The target is the ATPase component of the general energizing module of ECF transporters from Staphylococcus aureus.

Target sequence: MNPDIIVVDEPTAGLDPQSKRQVMRLLKSLQTDENKTIILISHDMNEVARYADEVIVMKEGSIVSQTSPKELFKIKKKLADWHIGLPEIVQLQYDFEQKYQTKLKDIALTEEAFVSLYKEWQHEK

Starting binder sequence: SLYFFVVNKGKDVAEEIAELLARKEDREIMTAVLKAYAQALSRKDGKAFDRADKLTDEFIKRASPSTRQFLLLIREFARKRRRRQ

Co-folded model of the target and the binder:
């Protein structure tokens, strides 16, 4: 293994929500405090939204996308083609925007981010 | 940077890339130790910490040099977080 690159395979699979958060916090500490590059193999879109710096999508042996989580979740048609679901908070935002026929200034990757965008939308109405 | 591989065709393609970057045994060791400390932290369970320490000591003997470094760092960070509880 390259000492600067750490690969973990589905590290939160089978864990309760609290333990999943602890796994991700430990990995983030390795990235920030020890300057490690961490590659996670995961299918959990909520984790991708909350923690990823970059998302690499592979299809049929090829890299088909390498983007930020925000850019990834904006391409809804391609996500459907790739059989990738939306994180729950992103789906909530899109449902909100459809119901109120509006578009918030940014895409929320966390509940706190959505609340902030919602408050800004309310004050500008 | 923290990278996520999102694979829509199943794990075999992701496994090939992961094998290029790390051997499967080393990845399994890292995942097992990471989960053990994470569960001990989330449950604030001192006996679970002792078990994670013992598991780590066993795996260090089998791990590649780089994986050993990773395991020791995970222990260090887990102990720091435990002290803050």
């Amino acid at each position: 293994m390259n000492p600067d690159i750490i690969v973990v395979d589905e590290p939160t699979a089978g864990l309760d929500p609290q333990s999943k958060r602890q796994v991700m916090r430990l990995l983030k500490s390795l990235q920030t405090d020890e300057n490690k590059t961490i590659i996670l193999i995961s299918h959990d879109m909520n984790e991708v939204a909350r923690y990823a710096d970059e998302v690499i999508v592979m299809k049929e042996g090829s890299i088909v996308s390498q983007t930020s989580p925000k850019e990834l979740f904006k391409i809804k048609k391609k996500l459907a083609d790739w059989h990738i679901g939306l994180p729950e908070i992103v789906q909530l935002q899109y449902d909100f925007e459809q119901k109120y026929q509006t578009k918030l200034k940014d895409i929320a990757l966390t509940e706190e981010a959505f609340v902030s965008l919602y408050k800004e939308w309310q004050h500008e109405k | 940077s923290l990278y996520f591989f999102v694979v829509n065709k199943g794990k075999d393609v992701a496994e090939e890339i992961a094998e290029l970057l790390a051997r499967k045994e080393d990845r399994e060791i890292m995942t097992a130790v990471l989960k053990a400390y994470a569960q001990a932290l989330s449950r604030k369970d001192g006996k679970a910490f002792d078990r994670a320490d013992k598991l780590t000591d066993e795996f260090i003997k089998r791990a590649s040099p780089s994986t050993r470094q990773f395991l020791l760092l995970i222990r260090e960070f887990a102990r720091k977080r435990r002290r803050r509880q």

All structures and binding effects described here are computed estimates, which only experiments could confirm.

The first design puts glycine in place of the binder's Ala38 and gives a predicted gain in binding. In the binder's second helix, alanine rests against target Gln22 and Val23, whereas glycine only grazes these and their neighbors. Removing the methyl group may let the helices settle together differently. This design becomes the template.

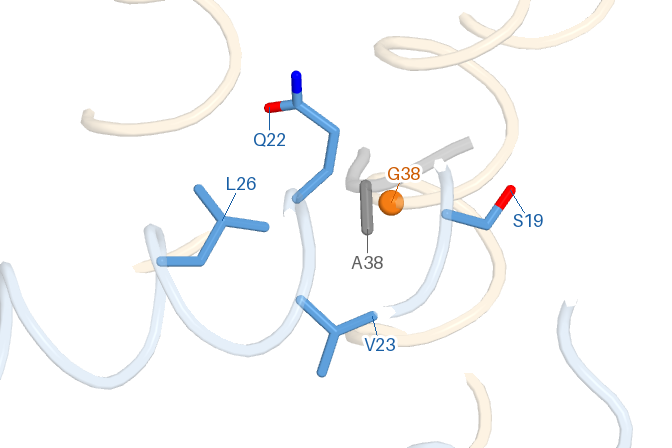
Glycine in place of Ala38 near target Ser19, Gln22, Val23 and Leu26, with the old side chain gray, the new one orange and target residues blue. Dashes in these pictures mark polar contacts in a single prediction; the text follows the consensus of the predictions, so the two can differ.

Alanine in place of Gly10 leaves predicted binding about the same. Neither residue makes steady contact with the target from this binder loop, and the template stands.

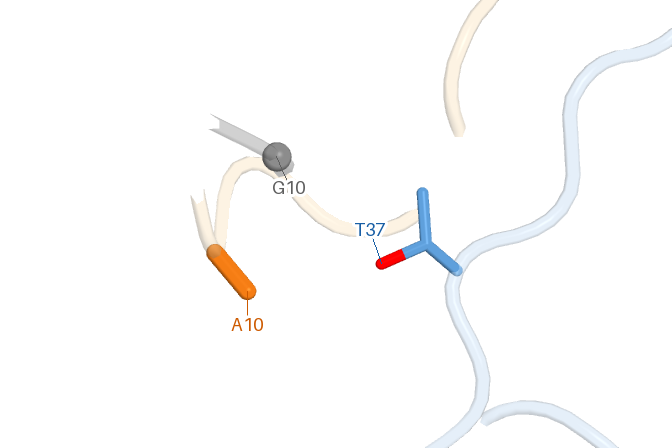
Alanine in place of Gly10, with target Thr37.

Arginine in place of Leu34 causes a large predicted loss. Leucine, in the second helix, lies against target Val8, Leu26 and Leu27. The mutant cannot be placed on the target reliably, plausibly because this hydrophobic patch cannot accommodate a long, charged side chain.

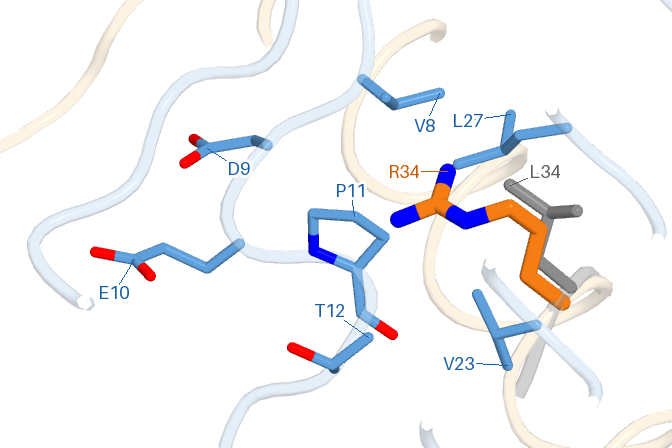
Arginine in place of Leu34, laid onto the template's pose near target Val8, Val23 and Leu27.

With glycine in place of Gln39, the design shows a predicted loss. Glutamine reaches from the second helix to target Leu15, while glycine merely brushes target Ser19. The missing contact, and perhaps a less stable helix, could account for this.

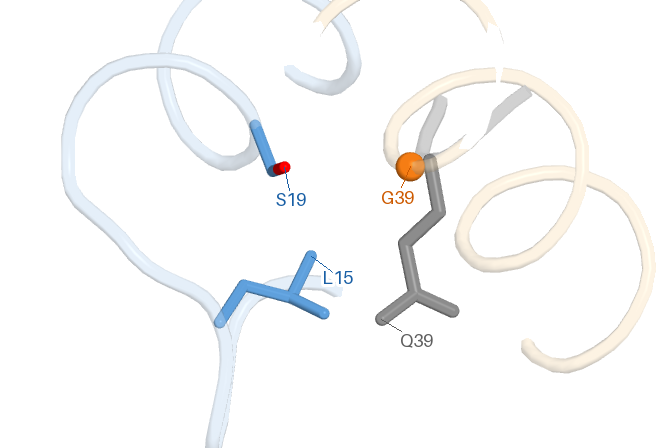
Glycine in place of Gln39, with target Leu15 and Ser19.

A large predicted loss follows from alanine in place of Leu41. This second-helix leucine touches target Gln22 and Leu26, but alanine reaches only Gln22, suggesting that the hydrophobic contact with Leu26 matters.

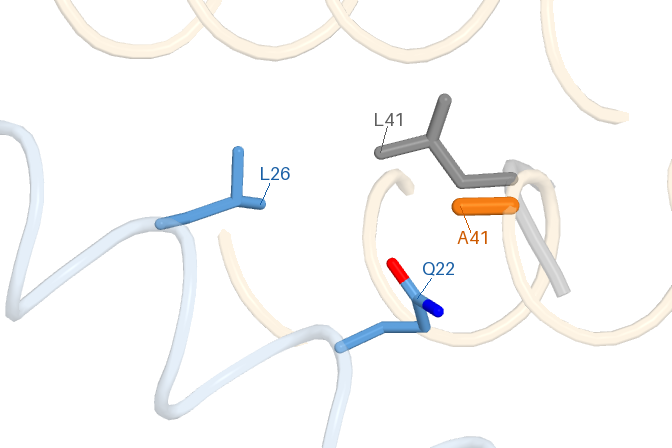
Alanine in place of Leu41, with target Gln22 and Leu26.

Glutamate in place of Leu2 yields a large predicted gain. This position on the binder's strand keeps its backbone hydrogen bond to target Met58 but gives up contact with target Ile41. Elsewhere, binder Leu21 picks up Ile41 and binder Met30 meets target Ile6. Glutamate forms no new interaction itself, so the benefit may be indirect. This design becomes the template.

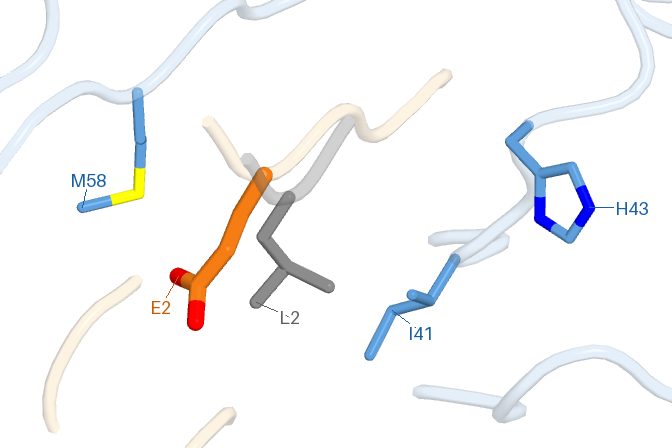
Glutamate in place of Leu2, with target Ile41, His43 and Met58.

Arginine in place of Lys11 makes no appreciable predicted difference. The loop residue keeps its positive charge and its contact with target Ile5, and an added contact with target Thr37 brings no evident benefit. The template is retained.

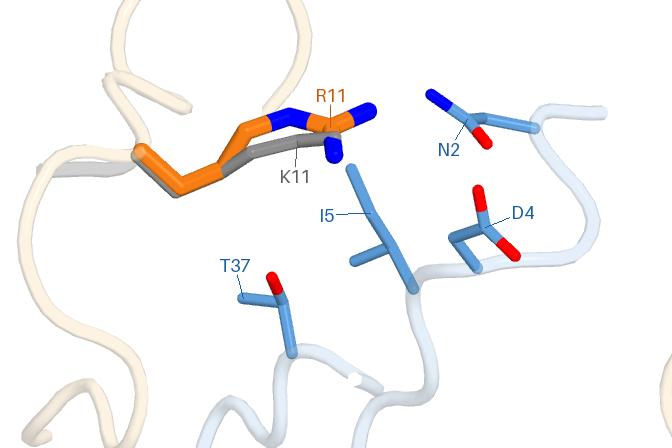
Arginine in place of Lys11, with target Ile5 and Thr37.

The next design combines tyrosine in place of Leu41, arginine in place of Gln69 and valine in place of Phe70, for a large predicted loss. Tyrosine retains the leucine's partners. In the fourth helix, arginine brings a positive charge close to target Lys36, and valine keeps only target Ile6, whereas phenylalanine also covers Asp4, Ile5, Leu30 and Lys36. Repulsion and lost packing are both plausible causes, but no mutation is isolated.

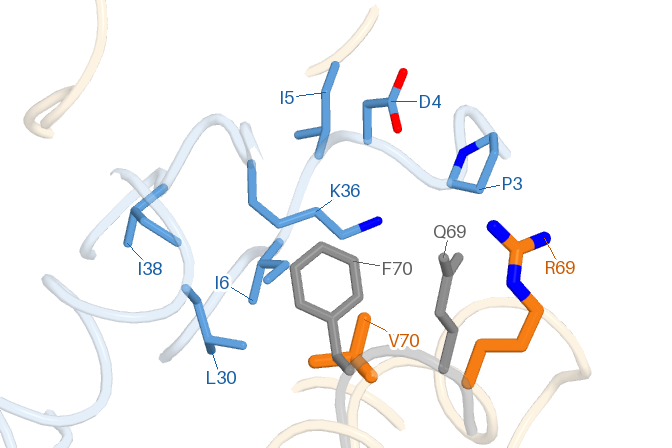
Valine in place of Phe70 and arginine in place of Gln69, near target Ile6, Leu30 and Lys36.

Tryptophan in place of Glu19, asparagine in place of Gln39 and histidine in place of Ser42 together produce a large predicted loss. Tryptophan, in the first helix, still touches target Met1, and histidine adds a hydrogen bond to target Gln18. The shorter asparagine, however, misses target Leu15, and binder Glu2 loses its backbone bond to target Met58. The individual effects cannot be separated.

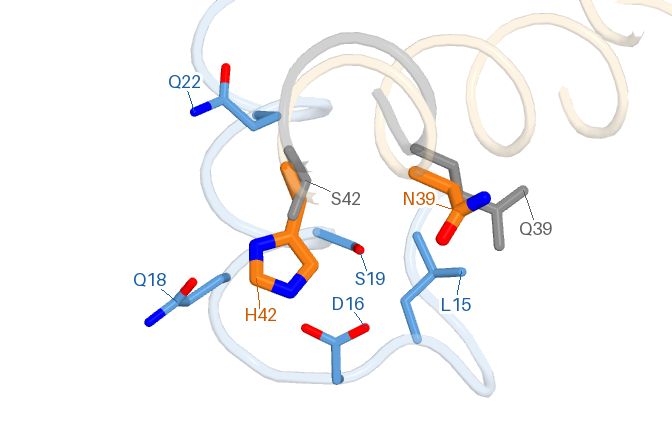
Histidine in place of Ser42 and asparagine in place of Gln39, near target Leu15, Gln18 and Ser19.

A predicted gain comes with alanine in place of Phe5, glycine in place of Asn8 and alanine in place of Leu20. On the strand, Ala5 keeps the backbone bond to target Leu40 and a smaller footprint on Leu40 and Val48. Gly8, in the following loop, retains only a backbone bond to target Asp53, and Ala20, in the first helix, keeps target Val7 but loses Ile5. Binder Tyr3 gains contacts with target Ser42 and Val55, so less bulk may let the strand seat better. All three mutations enter the template, with the credit undivided.

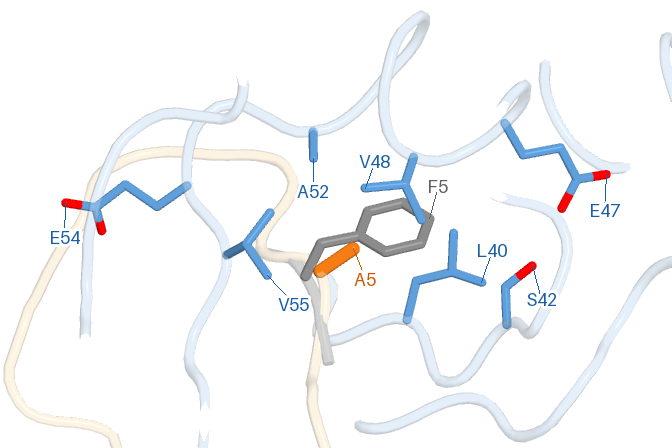
Alanine in place of Phe5, near target Leu40, Val48 and Ala52.

Predicted binding is essentially unchanged with aspartate in place of Ala20, and the template keeps alanine. The contact with target Val7 fades to a light touch, suggesting that this position contributes little.

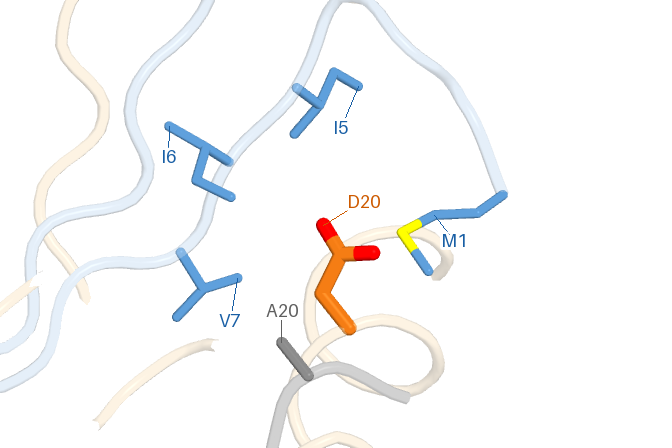
Aspartate in place of Ala20, near target Met1 and Val7.

Leucine in place of Ala5 brings a predicted loss. The larger side chain adds contacts with target Ser42, Glu47 and Ala52, but binder Tyr3 loses target Val55 and Val57. Bulk here appears to disturb the neighboring part of the strand.

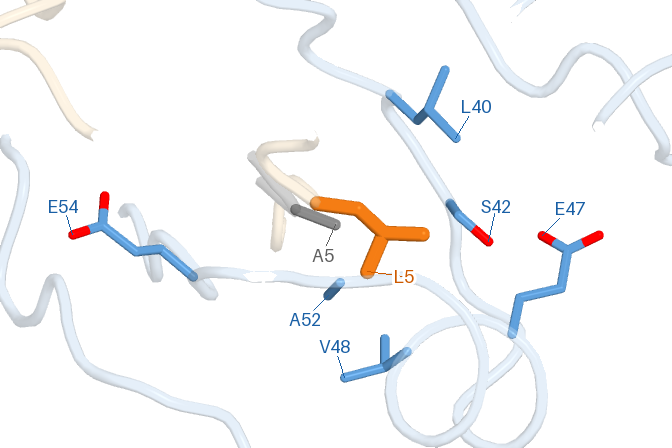
Leucine in place of Ala5, near target Leu40, Ser42, Glu47, Val48 and Ala52.

For asparagine in place of Leu41, the predicted loss is large. Like alanine, it keeps target Gln22 and loses Leu26, and its polar amide is probably a poor substitute for leucine's hydrocarbon tip.

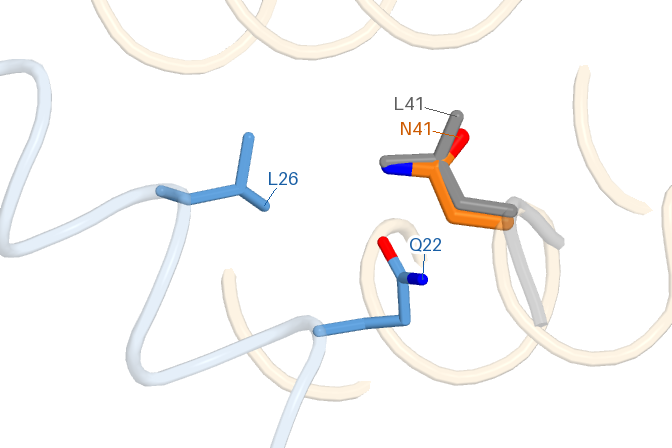
Asparagine in place of Leu41, with target Gln22 and Leu26.

A design with histidine in place of Val7, leucine in place of Glu16 and histidine in place of Leu41 shows a large predicted loss. Valine pairs its backbone with target Ile38 and touches Gln31 and Tyr51, whereas His7 bonds to target Glu54 instead, suggesting a displaced strand. Leu16, in the first helix, lacks glutamate's hydrogen bond to the backbone of target Asn2, and His41 misses target Leu26. Any of these could contribute.

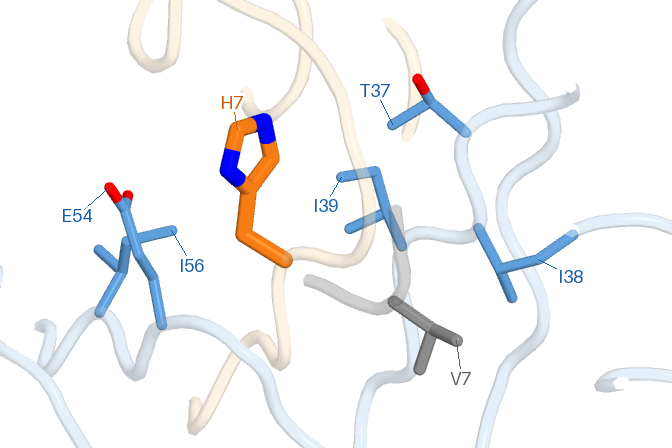
Histidine in place of Val7, with the old binder laid onto the new pose, near target Ile38 and Glu54.

Aspartate in place of Gln69 gives neither a clear predicted gain nor a loss, so the template stays. Glutamine only skims target Pro3, and aspartate finds no steady partner, even in the nearby target Lys36.

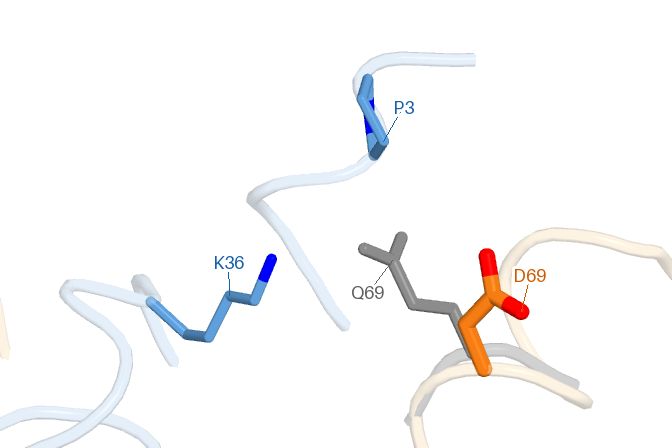
Aspartate in place of Gln69, with target Pro3 and Lys36.

Methionine in place of Ala5 results in a predicted loss. It extends to target Glu47, Tyr51 and Ala52, while binder Tyr3 loses target Val55 and binder Val7 loses side-chain contact with target Ile38. As with leucine, extra contacts here seem to cost the strand its fit.

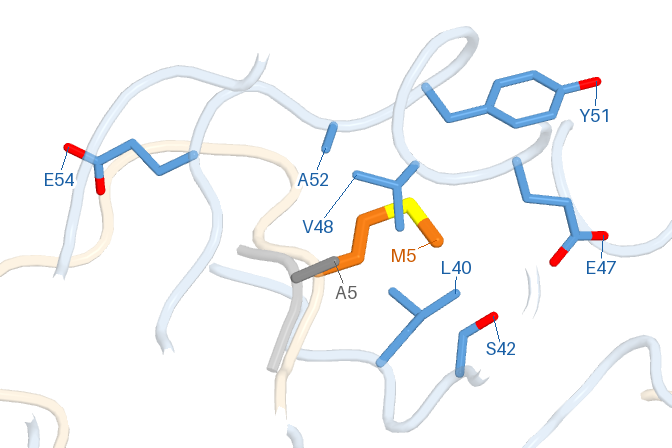
Methionine in place of Ala5, near target Glu47, Val48, Tyr51 and Ala52.

Tyrosine in place of Leu34 leads to a large predicted loss. It keeps target Val8 and Leu27 and adds Leu30, so its own contacts do not explain the result. Given the outcome with arginine, the site may be intolerant of larger side chains with polar ends.

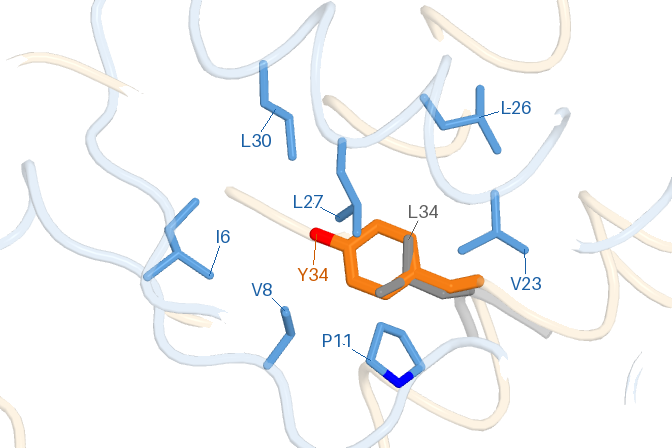
Tyrosine in place of Leu34, near target Val8, Leu27 and Leu30.

Methionine in place of Phe4, methionine in place of Ile17 and arginine in place of Leu73 jointly give a predicted loss. Both methionines preserve the earlier contacts, Met17 adds target Ile56, and Arg73 forms a salt bridge from the fourth helix to target Glu34. Binder Tyr3 and Val7 nevertheless lose contacts along the strand, and the cause cannot be assigned to one mutation.

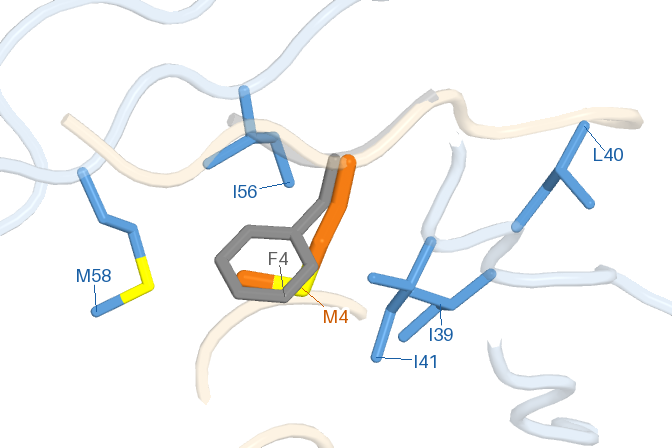
Methionine in place of Phe4, near target Ile39, Ile41, Ile56 and Met58.

The best design overall is the template carrying Glu2, Ala5, Gly8, Ala20 and Gly38. It shows a large predicted gain over the starting binder, and its interface is modelled with confidence.

Final binder sequence: SEYFAVVGKGKDVAEEIAEALARKEDREIMTAVLKAYGQALSRKDGKAFDRADKLTDEFIKRASPSTRQFLLLIREFARKRRRRQ

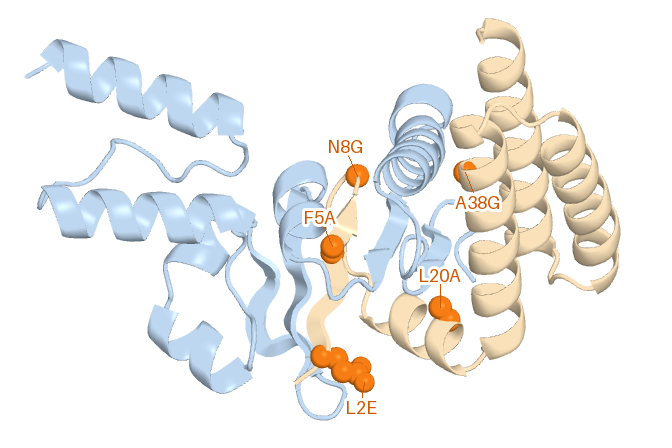
The final complex, with the target pale blue, the binder pale orange and the side chains that differ from the start as orange spheres.

The predictions favor a binder whose strand pairs with the target's backbone at Ile38 and Leu40 on one side and from Asp53 to Met58 on the other. Binder Tyr3, Phe4 and Val7 supply hydrophobic packing along it. Position 5 does better with alanine than with leucine or methionine, and position 2 with glutamate than with leucine.

On the binder's helices, the predictions favor leucine at 34, against target Val8 and Leu27, and at 41, against target Leu26. Glycine is preferred to alanine at 38, and glutamine at 39 is long enough to reach target Leu15. The broad aromatic contact of Phe70 also appears worth keeping, although it is not tested alone. Positions 10, 11, 20 and 69 tolerate the single mutations tried. The changes to avoid are large, polar-ended residues at 34, small or polar residues at 41, and added bulk at 5, where more contacts come with weaker predicted binding.